User: The target is a LuxR-type helix-turn-helix domain protein from Pedobacter: MMNEPKIKSALYTKMPAELRRVKIFSSRELEILRLLAEGLDSKQIGEVLYLSTLTVRKHRQNMQIRHRCSNTAALISFAFRSGFLT

The starting antibody Fv is: VH: QVHLQQSGAELMKPGASVKISCKATGYSITNDYMEWVKQRPGHGLEWLGEIFAKAGYTHYNEKFKGKATFTTDTSSNTAYMQLSSLTSEDSAVYYCSRLVFYENLWYWGQGTSVTVSS VL: DIVMTQATPSIPVTPGESVSISCRSNKSSLDDDGDHHLYWFLQRPGQSPRLLIFRASQRASGVPDRFSGSGSGTAFTLRISRVEAADVGIYFCLQLSVNQDTFGAGTKLELK

Computed backbone of the complex, before any changes:
């Protein structure tokens, strides 16, 4: 409740409707990104989100492919510059 | 109703530059990637790269770096691709396209034919 | 770099036949059993490509169930049962990767 719904809700409320309809990160991906930025690894993220380590790794790989980020640092940097992490 | 409308066919001379437009309706181009693809007979489809205007990211296929340049104009909701130093190998149909990654939808413009002749 | 190979450039068909189209990559994209970012497109004569299959095996919206995709690792197959005249055109596979997206050269399906 604490992280994803509040961040997502505030972001959606302040964006124009056309912009809110287009997502470059899923809600699950945003949860994972925030925990990555806090320094958690895939196992720890899985424990927090009730996901298997494999499932977390799949989400990370999908984000890296979509956003052409060769490593986690590049992905986190992209998320900050895009305004999805603050 | 997402739609990508491209500019018309171009007949060009070697050494010139050409700029192809892709006007989007039904969404804002600032919030998603726009892909560019080249199609020549006998060479299939080649991915040229993509632009995500909001974040200022462009990603070029290394083969086309320096040949193609992507820009956007958010006020007209239009993406552009410029091809420089044209040769006969640049004669092709060029597409803009958009992958809506989490909805598994892929939109394509109608294509723009570029012909380079001496 | 990833190279996508569609070994058969053309397949002649008669309506009602079933056909399989192959696509192979020179590198497995599965480091940790990740999703297959492998796509199939149909380009009918004079038209833009149209998505048929995403994630190797899932049909796109509006694609009939006589189209199916399968495969994993480096080898993928598009199967078309009960081919119709409207199915003629060029079929491309595409793989997404961190560095670039790579198309196969295409397989033309044409009437005998």
């Amino acid at each position: 409740m604490m992280n994803e719904p509040k961040i997502k809700s505030a972001l959606y409320t302040k964006m124009p409707a056309e912009l809110r309809r287009v997502k470059i990160f899923s809600s699950r991906e945003l949860e994972i990104l925030r925990l990555l930025a806090e320094g958690l690894d895939s196992k720890q993220i899985g424990e927090v989100l009730y996901l298997s380590t494999l499932t977390v790794r799949k989400h990370r790989q999908n984000m890296q492919i979509r956003h052409r980020c060769s490593n986690t640092a590049a992905l986190i940097s992209f998320a900050f510059r895009s305004g999805f992490l603050t | 109703q997402v739609h990508l409308q491209q500019s018309g066919a171009e007949l060009m001379k070697p050494g010139a530059s050409v700029k192809i437009s892709c006007k989007a309706t039904g969404y804002s181009i600032t919030n998603d990637y726009m892909e560019w693809v080249k199609q020549r007979p006998g060479h299939g489809l080649e991915w040229l790269g993509e632009i995500f205007a909001k974040a200022g990211y462009t990603h070029y296929n290394e083969k086309f770096k320096g040949k193609a340049t992507f820009t956007t104009d958010t006020s007209s909701n239009t993406a552009y691709m410029q091809l420089s130093s044209l040769t006969s190998e640049d004669s092709a149909v060029y597409y803009c396209s958009r992958l809506v990654f989490y909805e598994n939808l892929w939109y394509w413009g109608q294509g723009t034919s570029v012909t380079v002749s001496s | 770099d990833i190279v996508m190979t569609q070994a058969t450039p053309s397949i002649p068909v008669t309506p009602g036949e079933s056909v399989s189209i192959s696509c192979r990559s020179n590198k497995s994209s599965l480091d940790d059993d990740g999703d297959h970012h492998l796509y199939w497109f149909l380009q009918r004569p004079g038209q833009s490509p149209r998505l048929l299959i995403f994630r190797a095996s899932q049909r796109a919206s509006g694609v009939p169930d006589r189209f199916s995709g399968s495969g994993s690792g480096t080898a993928f197959t598009l199967r078309i049962s009960r081919v119709e005249a409207a199915d003629v055109g060029i079929y491309f596979c595409l793989q997404l990767s961190v560095n670039q997206d790579t198309f196969g050269a295409g397989t033309k399906l044409e009437l005998k």

Where do they meet?

Model: The site centers on the target's I65, R66, H67 and R68, with hydrophobic I24 and F78 alongside. Binder residues are marked HC (heavy chain) or LC (light chain) and numbered sequentially along each chain; unmarked residues are the target's. All structures and effects here are computed predictions, judged at the interface, rather than measurements.

User: What do HC Y57R and LC V98T do?

Model: No change is expected, so the start remains the reference, the best design so far. HC R57 keeps the F78 contact and hydrogen-bonds to H67's backbone, while LC T98 trades R68 and S70 for Q64.

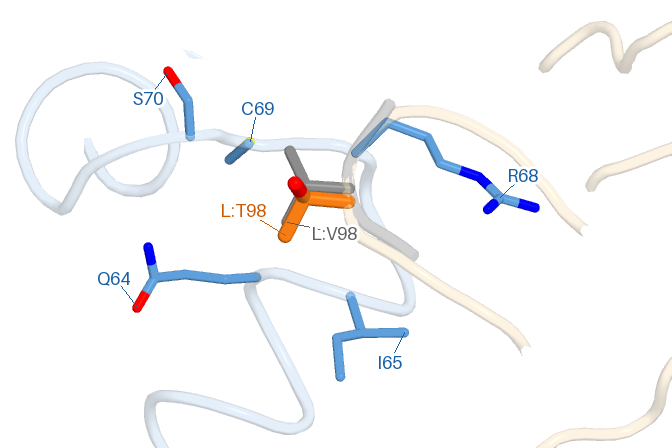
LC V98T near Q64, I65 and R68, with the old side chain gray, the new orange and target residues blue. Here and below, any dashes link polar atoms that lie close in one sampled model; the text goes by what most predictions agree on, which may be fewer bonds.

User: What about LC G34L, H37F, L96R and V98T?

Model: They are expected to help, and this variant becomes the reference. LC F37 gives up a hydrogen bond to N62 but lies against N62, I65 and R66. LC R96 bonds to R66's backbone, despite sitting near the similarly charged R68. These gains may outweigh two lost salt bridges to R66.

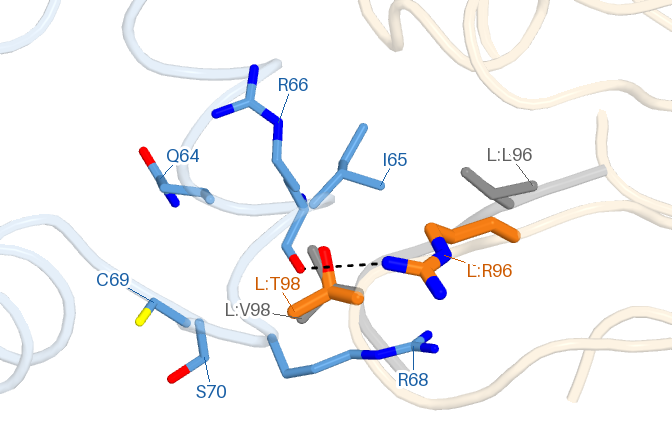
LC V98T and L96R beside I65, R66 and R68.

User: And HC S28D with LC D101A?

Model: This pair is expected to hurt badly. No reliable pose emerges. HC S28 has no steady contact in the reference, whereas LC D101 pairs with R68, so losing that salt bridge is the likelier cause.

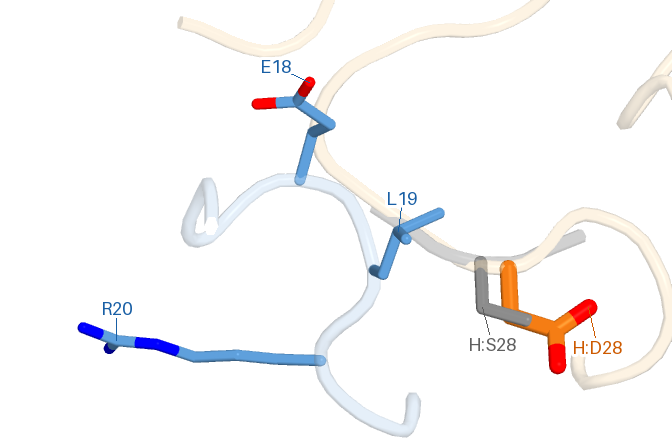
HC S28D overlaid on the earlier pose, near E18, L19 and R20.

User: How do HC N31D and W106Y fare?

Model: They look neutral. HC D31 settles against V22, HC 106 still has no steady contact, and contacts with S82 disappear elsewhere.

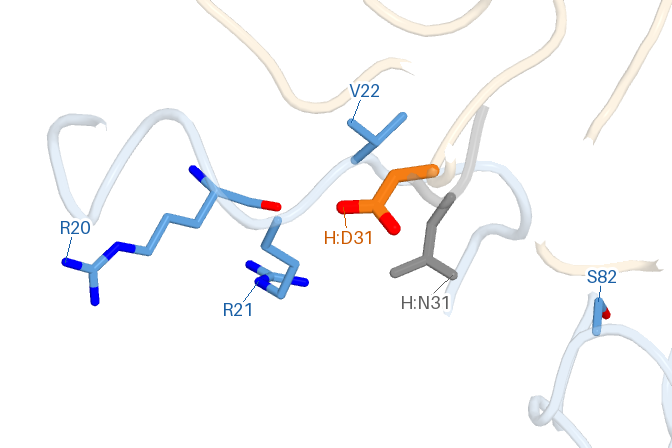
HC N31D near R21, V22 and S82.

User: Suppose HC N31S and L105A accompany the reversions LC R96L and T98V?

Model: Little difference is predicted. LC L96 loses the backbone bond to R66, but both restored residues rest on I65. This hints that the earlier gain doesn't depend on LC R96 and T98.

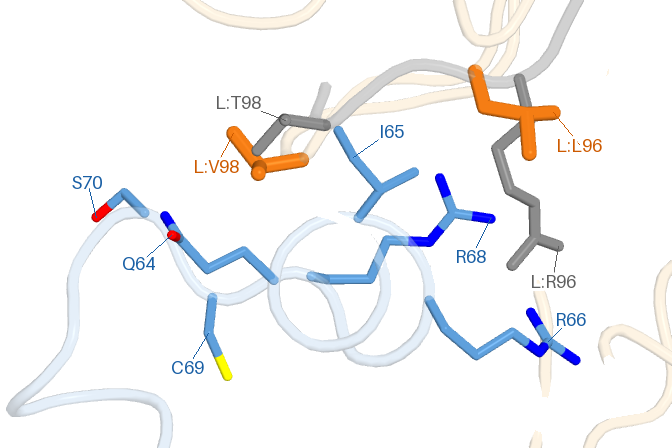
LC T98V and R96L beside I65, R66 and R68.

User: What follows from HC F52V and H59W with LC T98Y and Q100W?

Model: The variant should match the reference. The pose shifts, and the smaller HC V52 leaves F78 and S82, only grazing I24. Both tryptophans simply preserve existing contacts with R68.

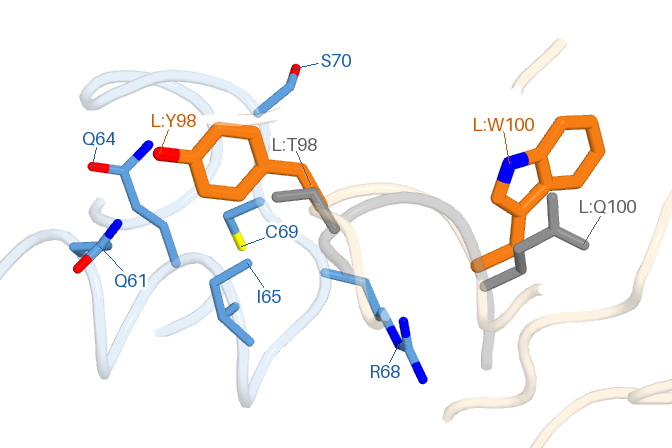
LC T98Y and Q100W near Q64, I65, R68 and S70.

User: What if HC N31S is paired with HC Y57R?

Model: That is expected to help, giving a new reference. HC S31 fits against V22, and HC R57 reaches H67's backbone while still lying on F78. Each mutation also appears in an earlier neutral variant, so the benefit seems to depend on context.

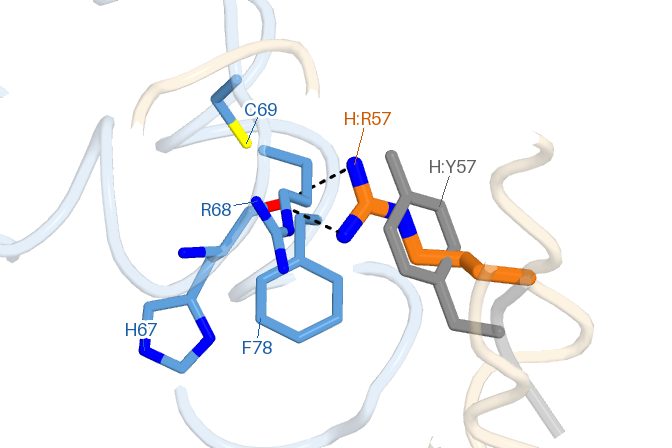
HC Y57R beside H67 and F78.

User: How about LC D33W and F37Y?

Model: No net effect is expected. In a shifted pose, LC W33 covers L54, R57 and K58, and LC Y37 hydrogen-bonds to K58 and N62. Lost heavy-chain contacts with V22, K23 and F25 may offset this.

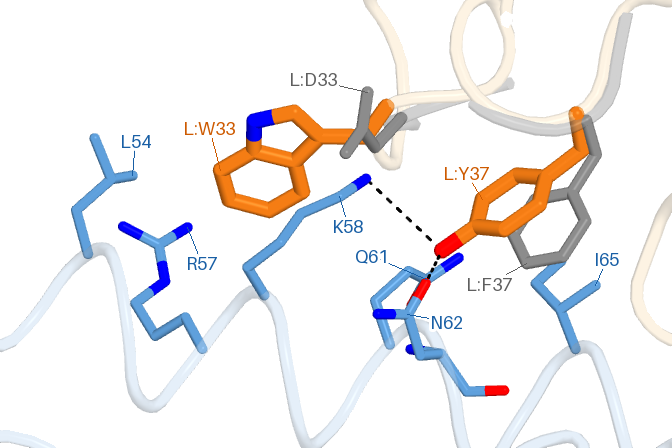
LC F37Y and D33W near L54, K58 and N62, with the old binder overlaid on the new pose.

User: And HC E50A, A55L and R57E with LC S97N?

Model: The prediction stays level. HC A50 gives up a salt bridge to R68, and LC N97 a backbone bond to it. In possible compensation, HC E35 pairs with R68, HC E57 switches to R81, and HC L55 spreads across F78, R81 and S82.

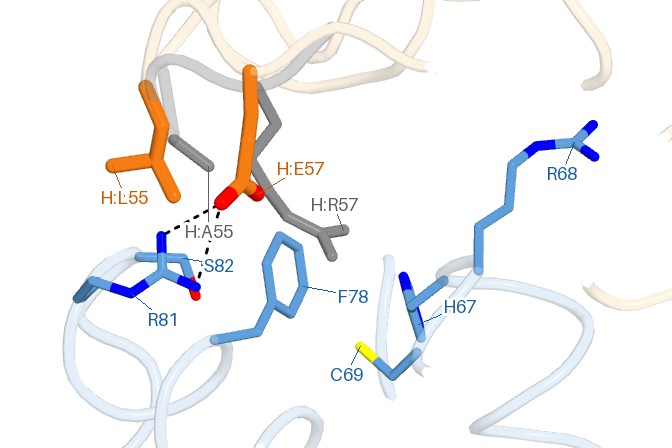
HC A55L and R57E beside F78, R81 and S82.

User: What happens with HC F52L, Y102P and E103D plus LC D32S?

Model: They are expected to make little difference. Proline loses the tyrosine's packing from K23 to S26 and its hydrogen bonds to S26, E29 and R66. However, the pose shifts and LC D31 and L34 engage R57, perhaps making up the loss.

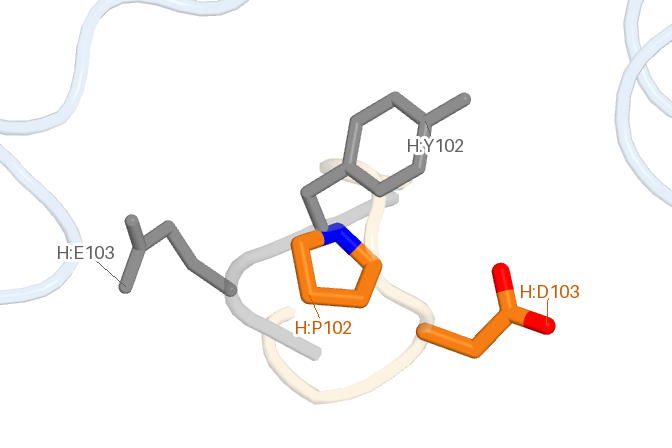
HC Y102P and E103D, with the old binder overlaid on the new pose and no target residue near enough to draw.

User: What about HC D32Y and F52V with LC F37L?

Model: Together they are expected to hurt greatly. The pose moves, and HC Y32 meets K23 instead of V22. HC V52 leaves F78 and only brushes I24, while LC L37 keeps I65 but loses N62 and R66. Shrinking both aromatics may be costly, though removing the acid could also matter.

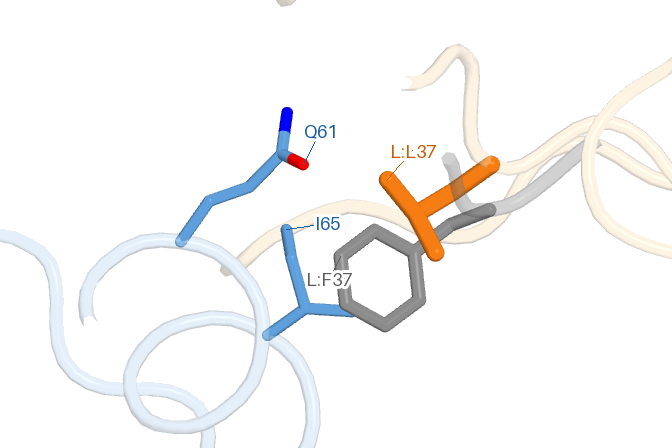
LC F37L near Q61 and I65, with the old binder overlaid on the new pose.

User: How do HC G26F, Y33L and E103V with LC R96W compare?

Model: This variant is expected to hurt severely, and its placement is too uncertain to read contacts. In the reference, HC Y33 hydrogen-bonds to H67 and LC R96 lies against R68. The other two positions lack steady contacts, making HC Y33L and LC R96W the main suspects.

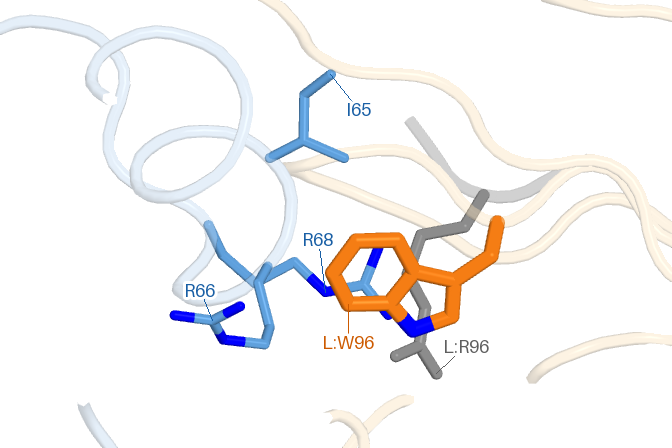
LC R96W overlaid on the earlier pose, near I65, R66 and R68.

User: And HC G26Y and E103T with LC D33Q and S97M?

Model: They should neither help nor hurt. HC Y26 reaches K14 and P16, LC Q33 hydrogen-bonds to N62, and LC M97 retains the backbone bond to R68. The contacts don't explain why nothing is gained.

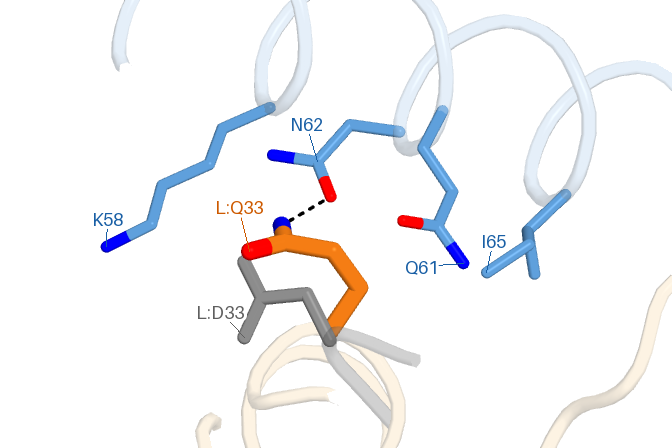
LC D33Q beside K58, Q61 and N62.

User: What do HC Y27L, F52L and A55L do?

Model: They are expected to help, and the reference now includes them. HC L52 keeps I24 but releases F78, while HC L55 spans I24, F78 and S82, plausibly covering this largely hydrophobic patch better. As the pose shifts, HC L27 moves from V22 to R20, HC S28 bonds backbone to backbone with R20, and HC E35 pairs with R68. No single leucine can take the credit.

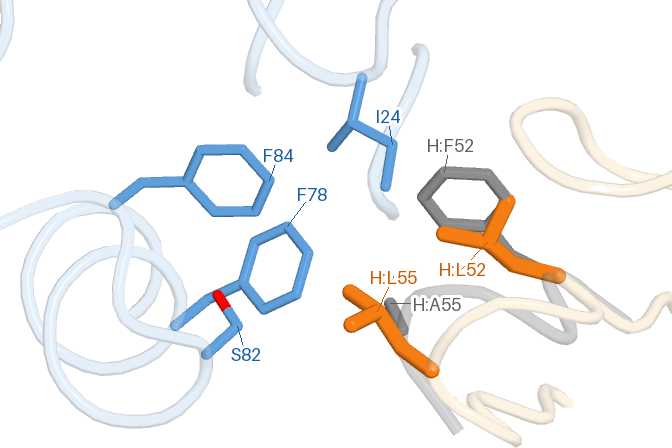
HC A55L and F52L near I24, F78 and S82, with the old binder overlaid on the new pose.

User: What about HC S31Y and R57Y with LC L30S and D101W?

Model: That combination is expected to hurt a great deal. HC Y31 reaches L19, but HC Y57 loses the H67 bond and F78 contact, and R68 loses its salt bridges to LC D101 and HC E35. Removing LC D101 is again a plausible cause, though it never changes alone.

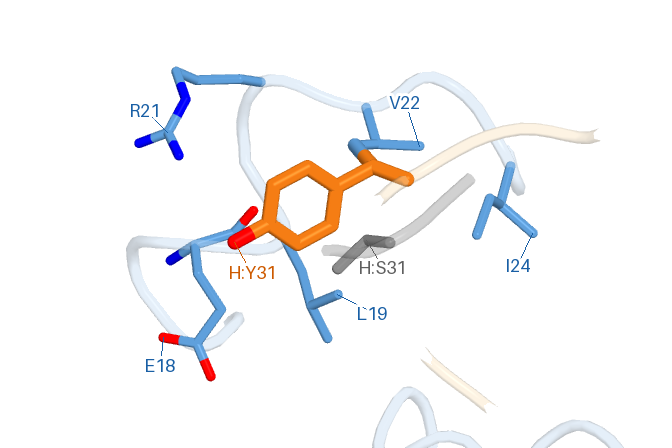
HC S31Y near L19, V22 and I24.

User: And HC S31E and Y107F with LC D31N and N99Y?

Model: No clear change is predicted, so the reference stands. HC E31 and LC Y99 only skim the target, like the residues they replace. LC N31 loses the salt bridge to R57, and heavy-chain contacts with R20 and R21 vanish, suggesting these are dispensable.

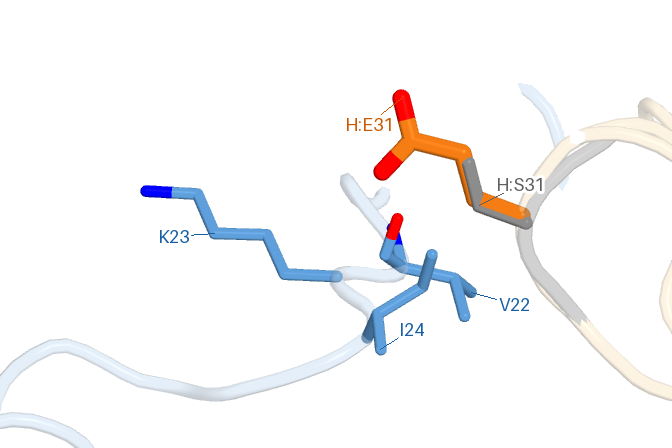
HC S31E near V22, K23 and I24, with the old binder overlaid on the new pose.

User: Which design is best overall, and what does this target want?

Model: The best is the variant that adds the three heavy-chain leucines: VH: QVHLQQSGAELMKPGASVKISCKATGLSITSDYMEWVKQRPGHGLEWLGEILAKLGRTHYNEKFKGKATFTTDTSSNTAYMQLSSLTSEDSAVYYCSRLVFYENLWYWGQGTSVTVSS VL: DIVMTQATPSIPVTPGESVSISCRSNKSSLDDDLDHFLYWFLQRPGQSPRLLIFRASQRASGVPDRFSGSGSGTAFTLRISRVEAADVGIYFCLQRSTNQDTFGAGTKLELK

It carries HC Y27L, N31S, F52L, A55L and Y57R with LC G34L, H37F, L96R and V98T. It is predicted to be far better than the start, with a confidently modelled interface.

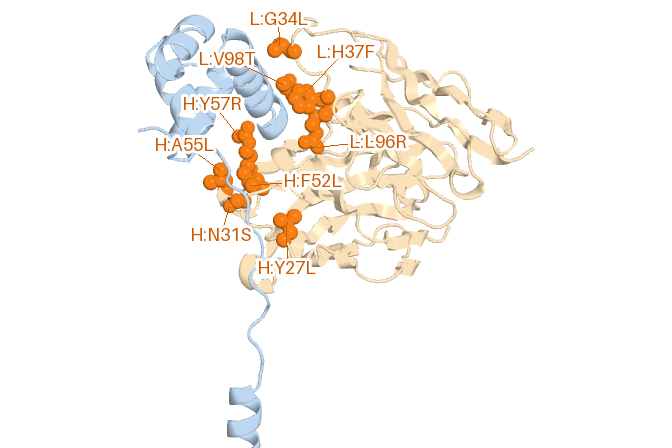
The final complex, with the target pale blue, the binder pale orange and side chains that differ from the start as orange spheres.

The predictions favor acids around R68, supplied by HC E35, HC E50 and especially LC D101, supported by backbone bonds from LC S97 and Q100. At H67 they favor hydrogen-bonding side chains, HC Y33 and R57. They also favor hydrophobic cover: leucines at HC 52 and 55 over the I24 and F78 patch, and an aromatic at LC 37 against I65.

Avoid replacing LC D101, combining HC Y33L with LC R96W, or shrinking HC 52 and LC 37 while replacing HC D32, which pairs with R66 in the final design. These cautions are inferred from grouped mutations. Extra bulk at the rim, such as HC Y26 or LC W33, adds contacts without a predicted gain for those variants.